A phenylalanine on one helix of the target, a bacterial DUF4286 domain-containing protein, offers its ring to a 75-residue minibinder, with leucines and an aspartate close by. All structures and binding outcomes here are computed estimates, and none has been measured.

Target: MNLYEIWVDLAPGAKDRELISAIQNWLDHHVQNQTIETYRISRRKFGFGFAPLGEFHITIETSDLAQLDAAFSLTATRTGDVEHLHREVYSRVTNYHAALYRDFPDPQDMR

Starting binder: QLSLLEQLKRFLRRTPPEEHPHLFRILVHAAHFIPDDEQRKRAEKVVKELVREEGGGAFTEEAFEELLRELRRRR

Computed backbone of the complex, before any changes:
């Protein structure tokens, strides 16, 4: 599984429930279109290590890079719904960080 | 510590060649979707350098510029 990990903070004036609803609307659309397998939203309770990690953490799971490519392409398309859904998320966040992870070990490592 | 470019080269080398076109497209999109202007421009520059050095037949500098131009038009 590929794990696209995103960390963000709430933008000044934004509301946490509105951000979560926006993320759900956006990523549920991707699940329905099968451009991602699933996602998870979590909120930080506390952290050591003092990294500048955002309060909200989103994990997006795809089965391969082809699926992840399709997810990004759909988000970039001006088909209205997806562009709007994504804008509703990024207008409410700051301190954006993202990284691609994978399961380790995975079937490729086992070969 | 490895630079971002070196980390991306390692990722590329561990990725099966048939997936390289997908990898490059993912990197261009991921960089473009960074909200912060300064960080976005830095990431796009690193991806452009990777394409120039490692793209080969899988992803050309022309493909990079075309995709990035299209993404910027939508912004």

Each trial makes one swap in the running best, which at first is the starting binder.

Problem: Binder Arg74, in helix 4, touches target Ala76 and Arg78 and hydrogen-bonds to the Ala76 backbone. Could Arg74Ala weaken the interaction with the target?

Solution: Unlikely; it is predicted to stay similar, and arginine remains. Alanine still meets Arg78, so the hydrogen bond seems dispensable.

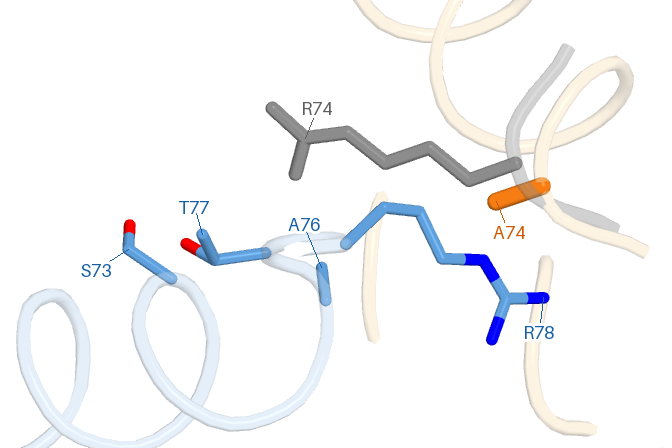
Arg74Ala, with the old side chain gray, the new one orange, and target Ser73, Ala76, Thr77 and Arg78 blue. Each close-up shows one of several predicted models, with close polar atoms joined by dashes; the description keeps to bonds found in a majority of the models.

Problem: The binder's last residue, Arg75, grazes target Arg78. What does Arg75Pro do to affinity?

Solution: It leaves predicted affinity about unchanged and is not kept. Proline finds no lasting partner and binder Arg74 loses Arg78, suggesting that this end contributes little.

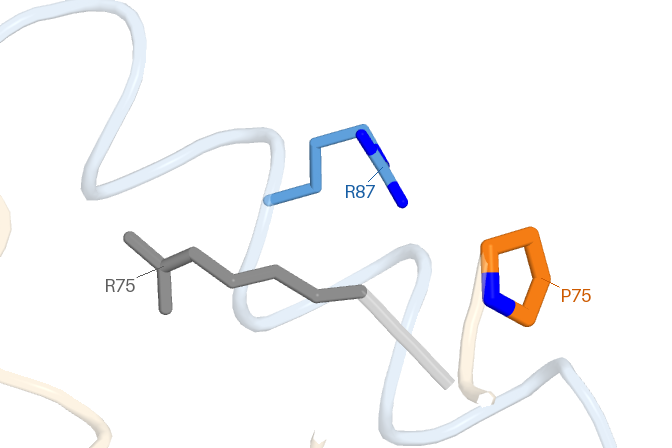
Arg75Pro near target Arg87, with the old binder laid onto the new pose.

Problem: Binder His29, in helix 2, rests against the target's phenylalanine, Phe72. Does His29Trp make the association less stable?

Solution: Yes, the modelled association becomes less stable. Tryptophan reaches target Asp69, Phe72 and Ser73, but binder Phe33 loses target Ala76. The double ring may be too bulky here.

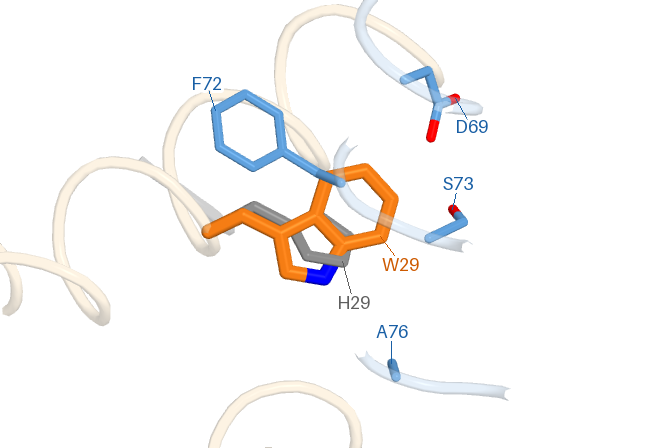
His29Trp with target Asp69, Phe72, Ser73 and Ala76.

Problem: Binder Pro35, in the loop after helix 2, lies against target Tyr96. Is Pro35Tyr harmful or helpful to the complex?

Solution: Harmful, by prediction. Tyrosine only skims target Tyr90, Val93 and Tyr96, and binder Phe11 loses target Leu65 and Leu100. Proline's rigid ring probably helps position the loop.

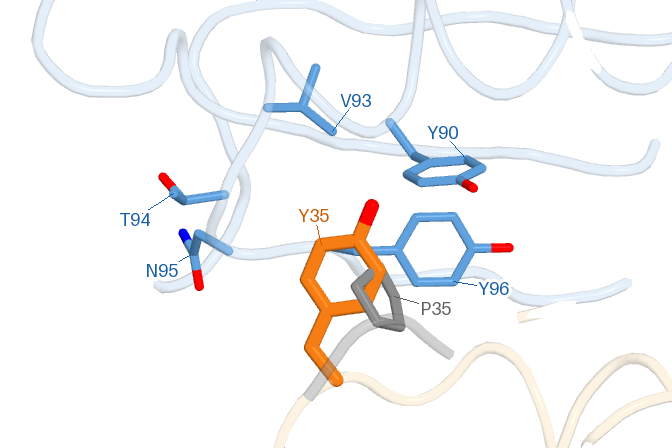
Pro35Tyr with target Tyr90, Val93 and Tyr96.

Problem: Return to binder His29 and its contact with target Phe72. Could His29Met weaken the interaction?

Solution: Unlikely; it is expected to strengthen it, and this design becomes the running best. Methionine touches target Phe72 and Ser73, although binder Phe11 slips off target Leu65. A flexible, nonpolar chain may fit the ring better than either polar histidine or bulky tryptophan.

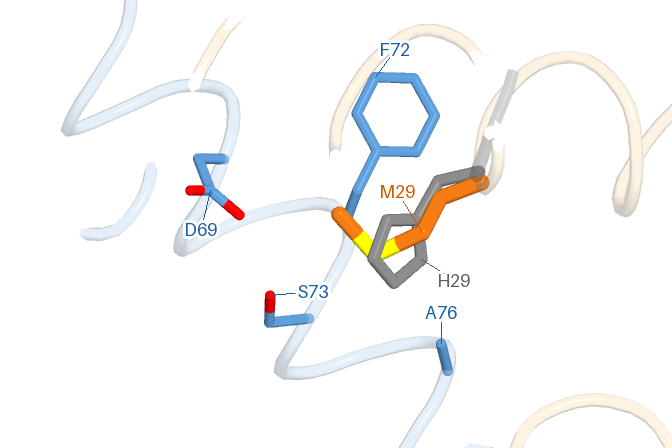
His29Met with target Asp69, Phe72, Ser73 and Ala76.

Problem: Binder Pro35 still leans on target Tyr96. What does Pro35Asn do to affinity?

Solution: It lowers predicted affinity. Asparagine makes no lasting contact, and a new hydrogen bond from binder Glu19 to the backbone of target Leu65 does not compensate. Both replacements point to a role for proline's shape.

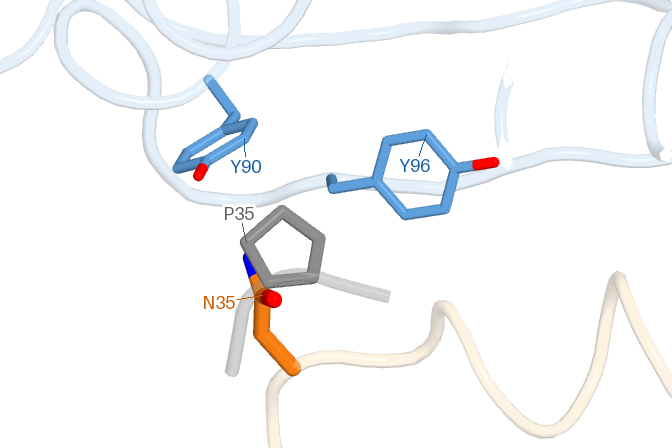
Pro35Asn with target Tyr90 and Tyr96.

Problem: Binder Phe11, in helix 1, now touches target Leu100. Does Phe11Trp make the association less stable?

Solution: No, computed stability is about the same, and phenylalanine stays. Tryptophan spans target Leu65 and Leu100, while binder Ile34 loses target Tyr96. Gain and loss may cancel.

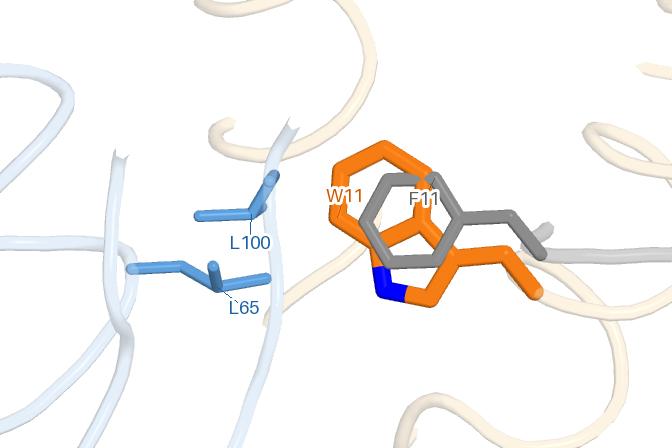
Phe11Trp with target Leu65 and Leu100.

Problem: Binder Ile26, in helix 2, nestles among target Leu65, Leu68, Asp69 and Phe72. Is Ile26Trp harmful or helpful?

Solution: Harmful in the model. Tryptophan keeps Leu68 and Phe72 but trades the others for target Tyr4 and Leu100. Binder Ala30, Phe33 and Ile34 lose target Phe72, His86 and Tyr96, respectively, as though the large ring pries the helix away.

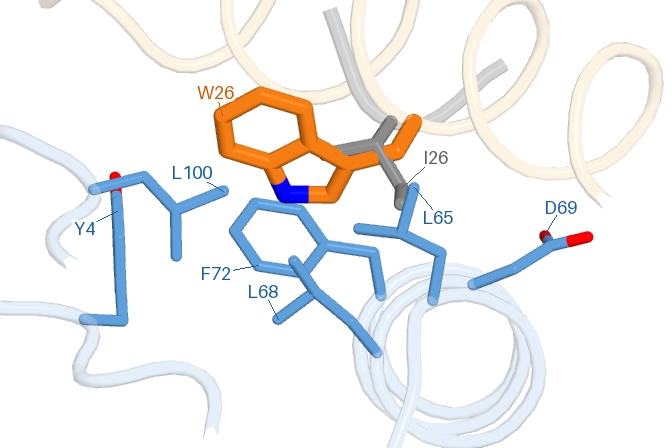
Ile26Trp with target Tyr4, Leu65, Leu68, Asp69, Phe72 and Leu100.

Problem: Binder Glu19, early in helix 2, sits against target Leu65. Could Glu19Asp weaken the interaction?

Solution: Unlikely; the prediction is a stronger interaction, and the swap joins His29Met in the running best. Aspartate only brushes Leu65, which binder Phe11 regains. The shorter acid perhaps lets those nonpolar side chains meet.

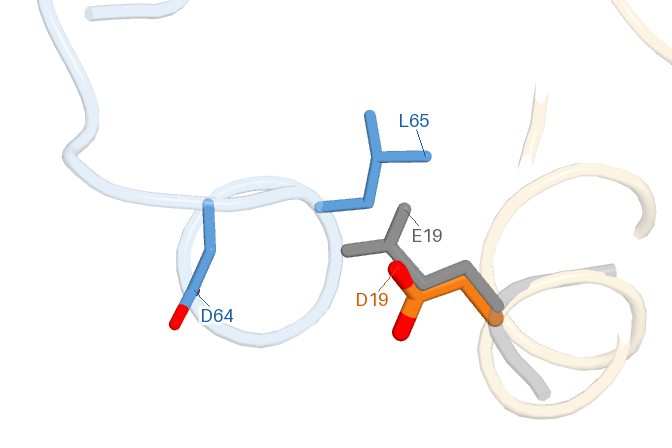
Glu19Asp with target Asp64 and Leu65.

Problem: At the binder's tail, Arg75 now lightly touches target Glu83. What does Arg75Phe do to affinity?

Solution: It leaves computed affinity roughly unchanged and is set aside. Phenylalanine settles against Glu83, but a nonpolar ring probably gains little beside an acid.

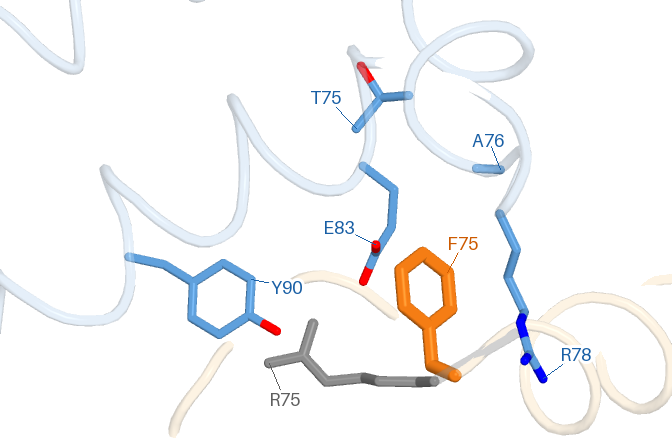
Arg75Phe with target Thr75, Ala76, Arg78, Glu83 and Tyr90.

Problem: Binder Leu23, in helix 2, makes glancing contact with target Leu65. Does Leu23Ala make the association less stable?

Solution: No, the modelled association becomes more stable, and the swap is carried forward. Alanine touches Leu65 just as lightly, so local contacts do not explain the gain. Binder Arg14 is no longer close to target Arg102, which may ease repulsion.

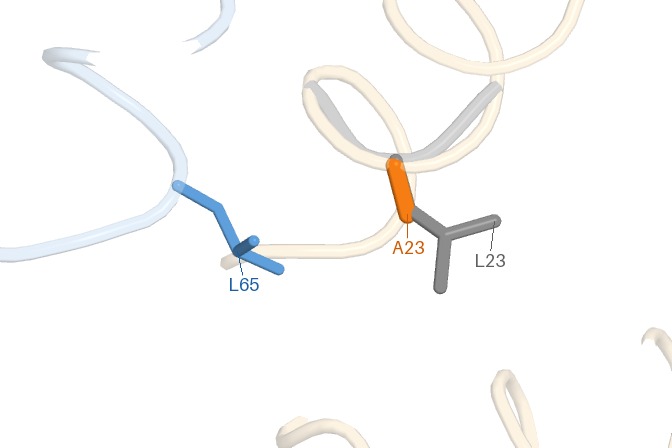
Leu23Ala with target Leu65.

Problem: Binder Glu66, in helix 4, has no regular partner on the target. Is Glu66Ala harmful or helpful?

Solution: Neither; it is predicted to be roughly neutral, and glutamate stays. Alanine has no partner either, and binder Ile34 loses target Tyr96 at no apparent cost.

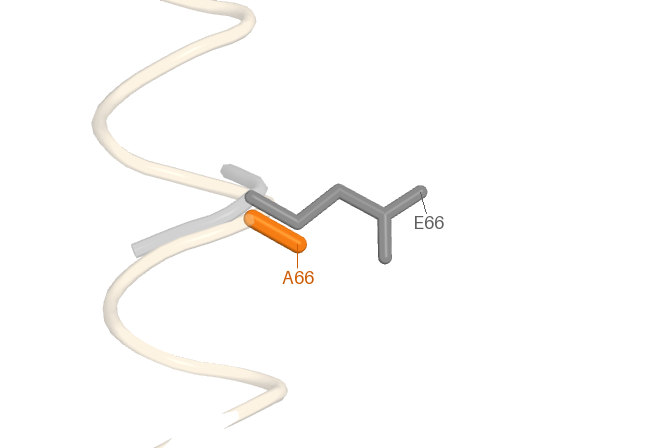
Glu66Ala, with no target residue close enough to draw.

Problem: Binder Arg25, in helix 2, lies against target Asp69, forms a salt bridge with it and hydrogen-bonds to target Ser73. Could Arg25Asp weaken the interaction?

Solution: Yes, it is expected to weaken it. Aspartate still touches Asp69, but both polar bonds vanish and two negative charges now meet. Binder Arg14 also returns near target Arg102. Trading attraction for repulsion is the likely cause.

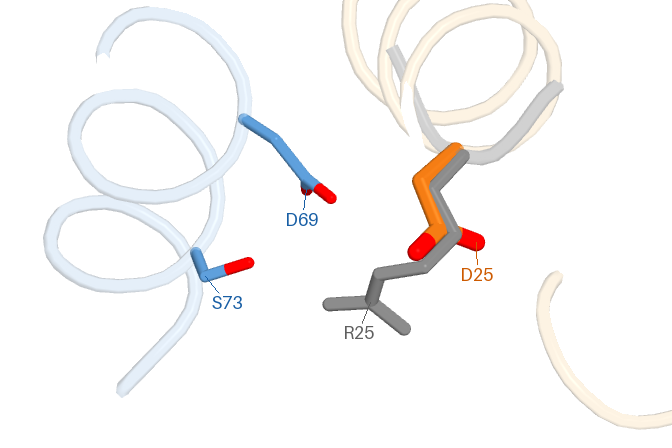
Arg25Asp with target Asp69 and Ser73.

Problem: Binder Ala30, in helix 2, is tucked against target Phe72. What does Ala30Lys do to affinity?

Solution: It lowers predicted affinity sharply. Lysine hydrogen-bonds to target Tyr4 and Tyr96 but leaves Phe72, while binder Phe11, Phe33 and Ile34 lose target Leu65, His86 and Tyr96, respectively. A long, charged chain probably costs more in this tight aromatic space than its hydrogen bonds repay.

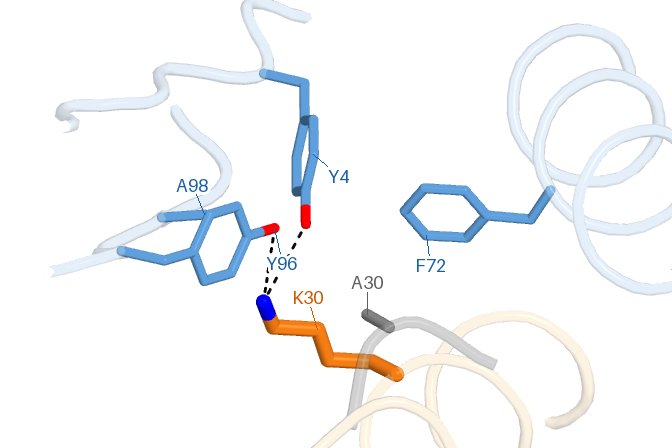
Ala30Lys with target Tyr4, Phe72, Tyr96 and Ala98.

Problem: Binder Lys41, in helix 3, makes no persistent contact with the target. Does Lys41Glu make the association less stable?

Solution: No, predicted stability is about the same, and lysine remains. Glutamate does not engage the target either, so the reversed charge is presumably too remote to matter.

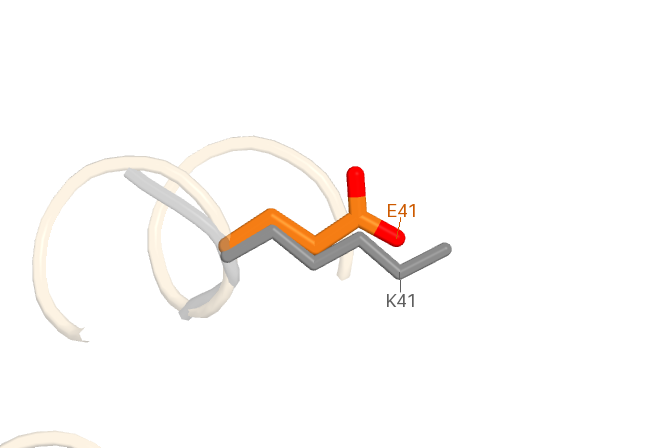
Lys41Glu, with no target residue near enough to show.

Problem: Binder Ala63, in helix 4, also lies off the interface. Is Ala63Asp harmful or helpful?

Solution: Neither; the computed effect is roughly neutral, and the running best stands. Aspartate gains no contact and probably just meets water.

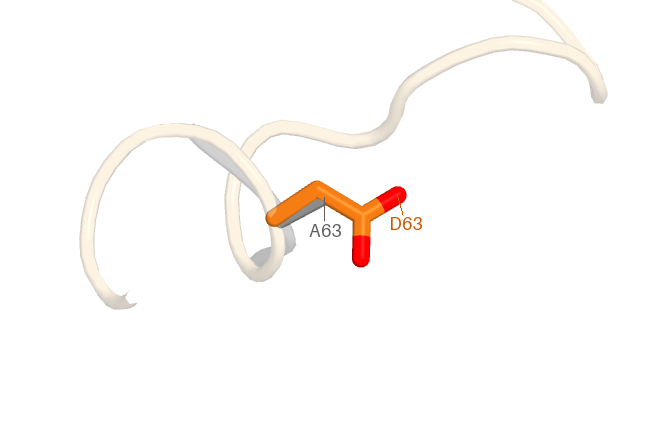
Ala63Asp, with no target residue within drawing range.

The best design overall carries Glu19Asp/Leu23Ala/His29Met. It is predicted to bind far better than the starting binder, and its interface is modelled with confidence.

Final binder: QLSLLEQLKRFLRRTPPEDHPHAFRILVMAAHFIPDDEQRKRAEKVVKELVREEGGGAFTEEAFEELLRELRRRR

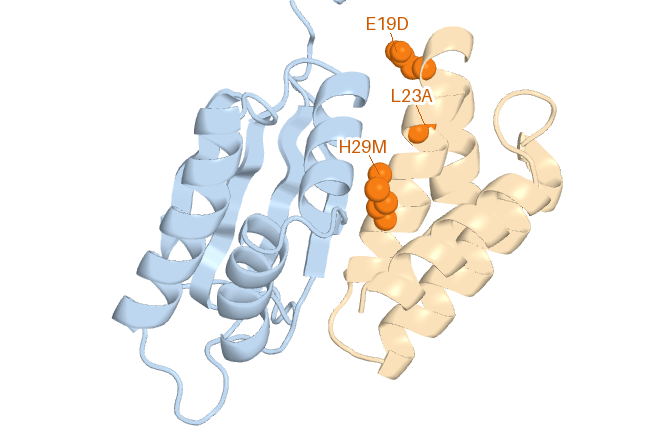
The whole final complex, with the target pale blue, the binder pale orange and the side chains that differ from the start as orange spheres.

The predictions favor a binder whose helix 2 lays a closely fitted nonpolar face around target Phe72. On the binder, that means a medium, branched Ile26, a flexible Met29, a tiny Ala30 and an aromatic Phe33. Beside this face, target Asp69 wants a positive partner, binder Arg25, and also hydrogen-bonds to binder His22. The case for His22 and Phe33 rests on contacts alone, since neither is swapped.

At the edges, the models favor proline at binder position 35 against target Tyr96, and accept phenylalanine or tryptophan at binder position 11 against target Leu65 and Leu100. Near Leu65, they prefer the shorter Asp19 and Ala23 on the binder. The swaps tried in helices 3 and 4 and at the tail matter little. What to avoid in the binder is tryptophan at 26 or 29, an acid at 25, tyrosine or asparagine at 35 and, above all, a long, charged side chain at 30.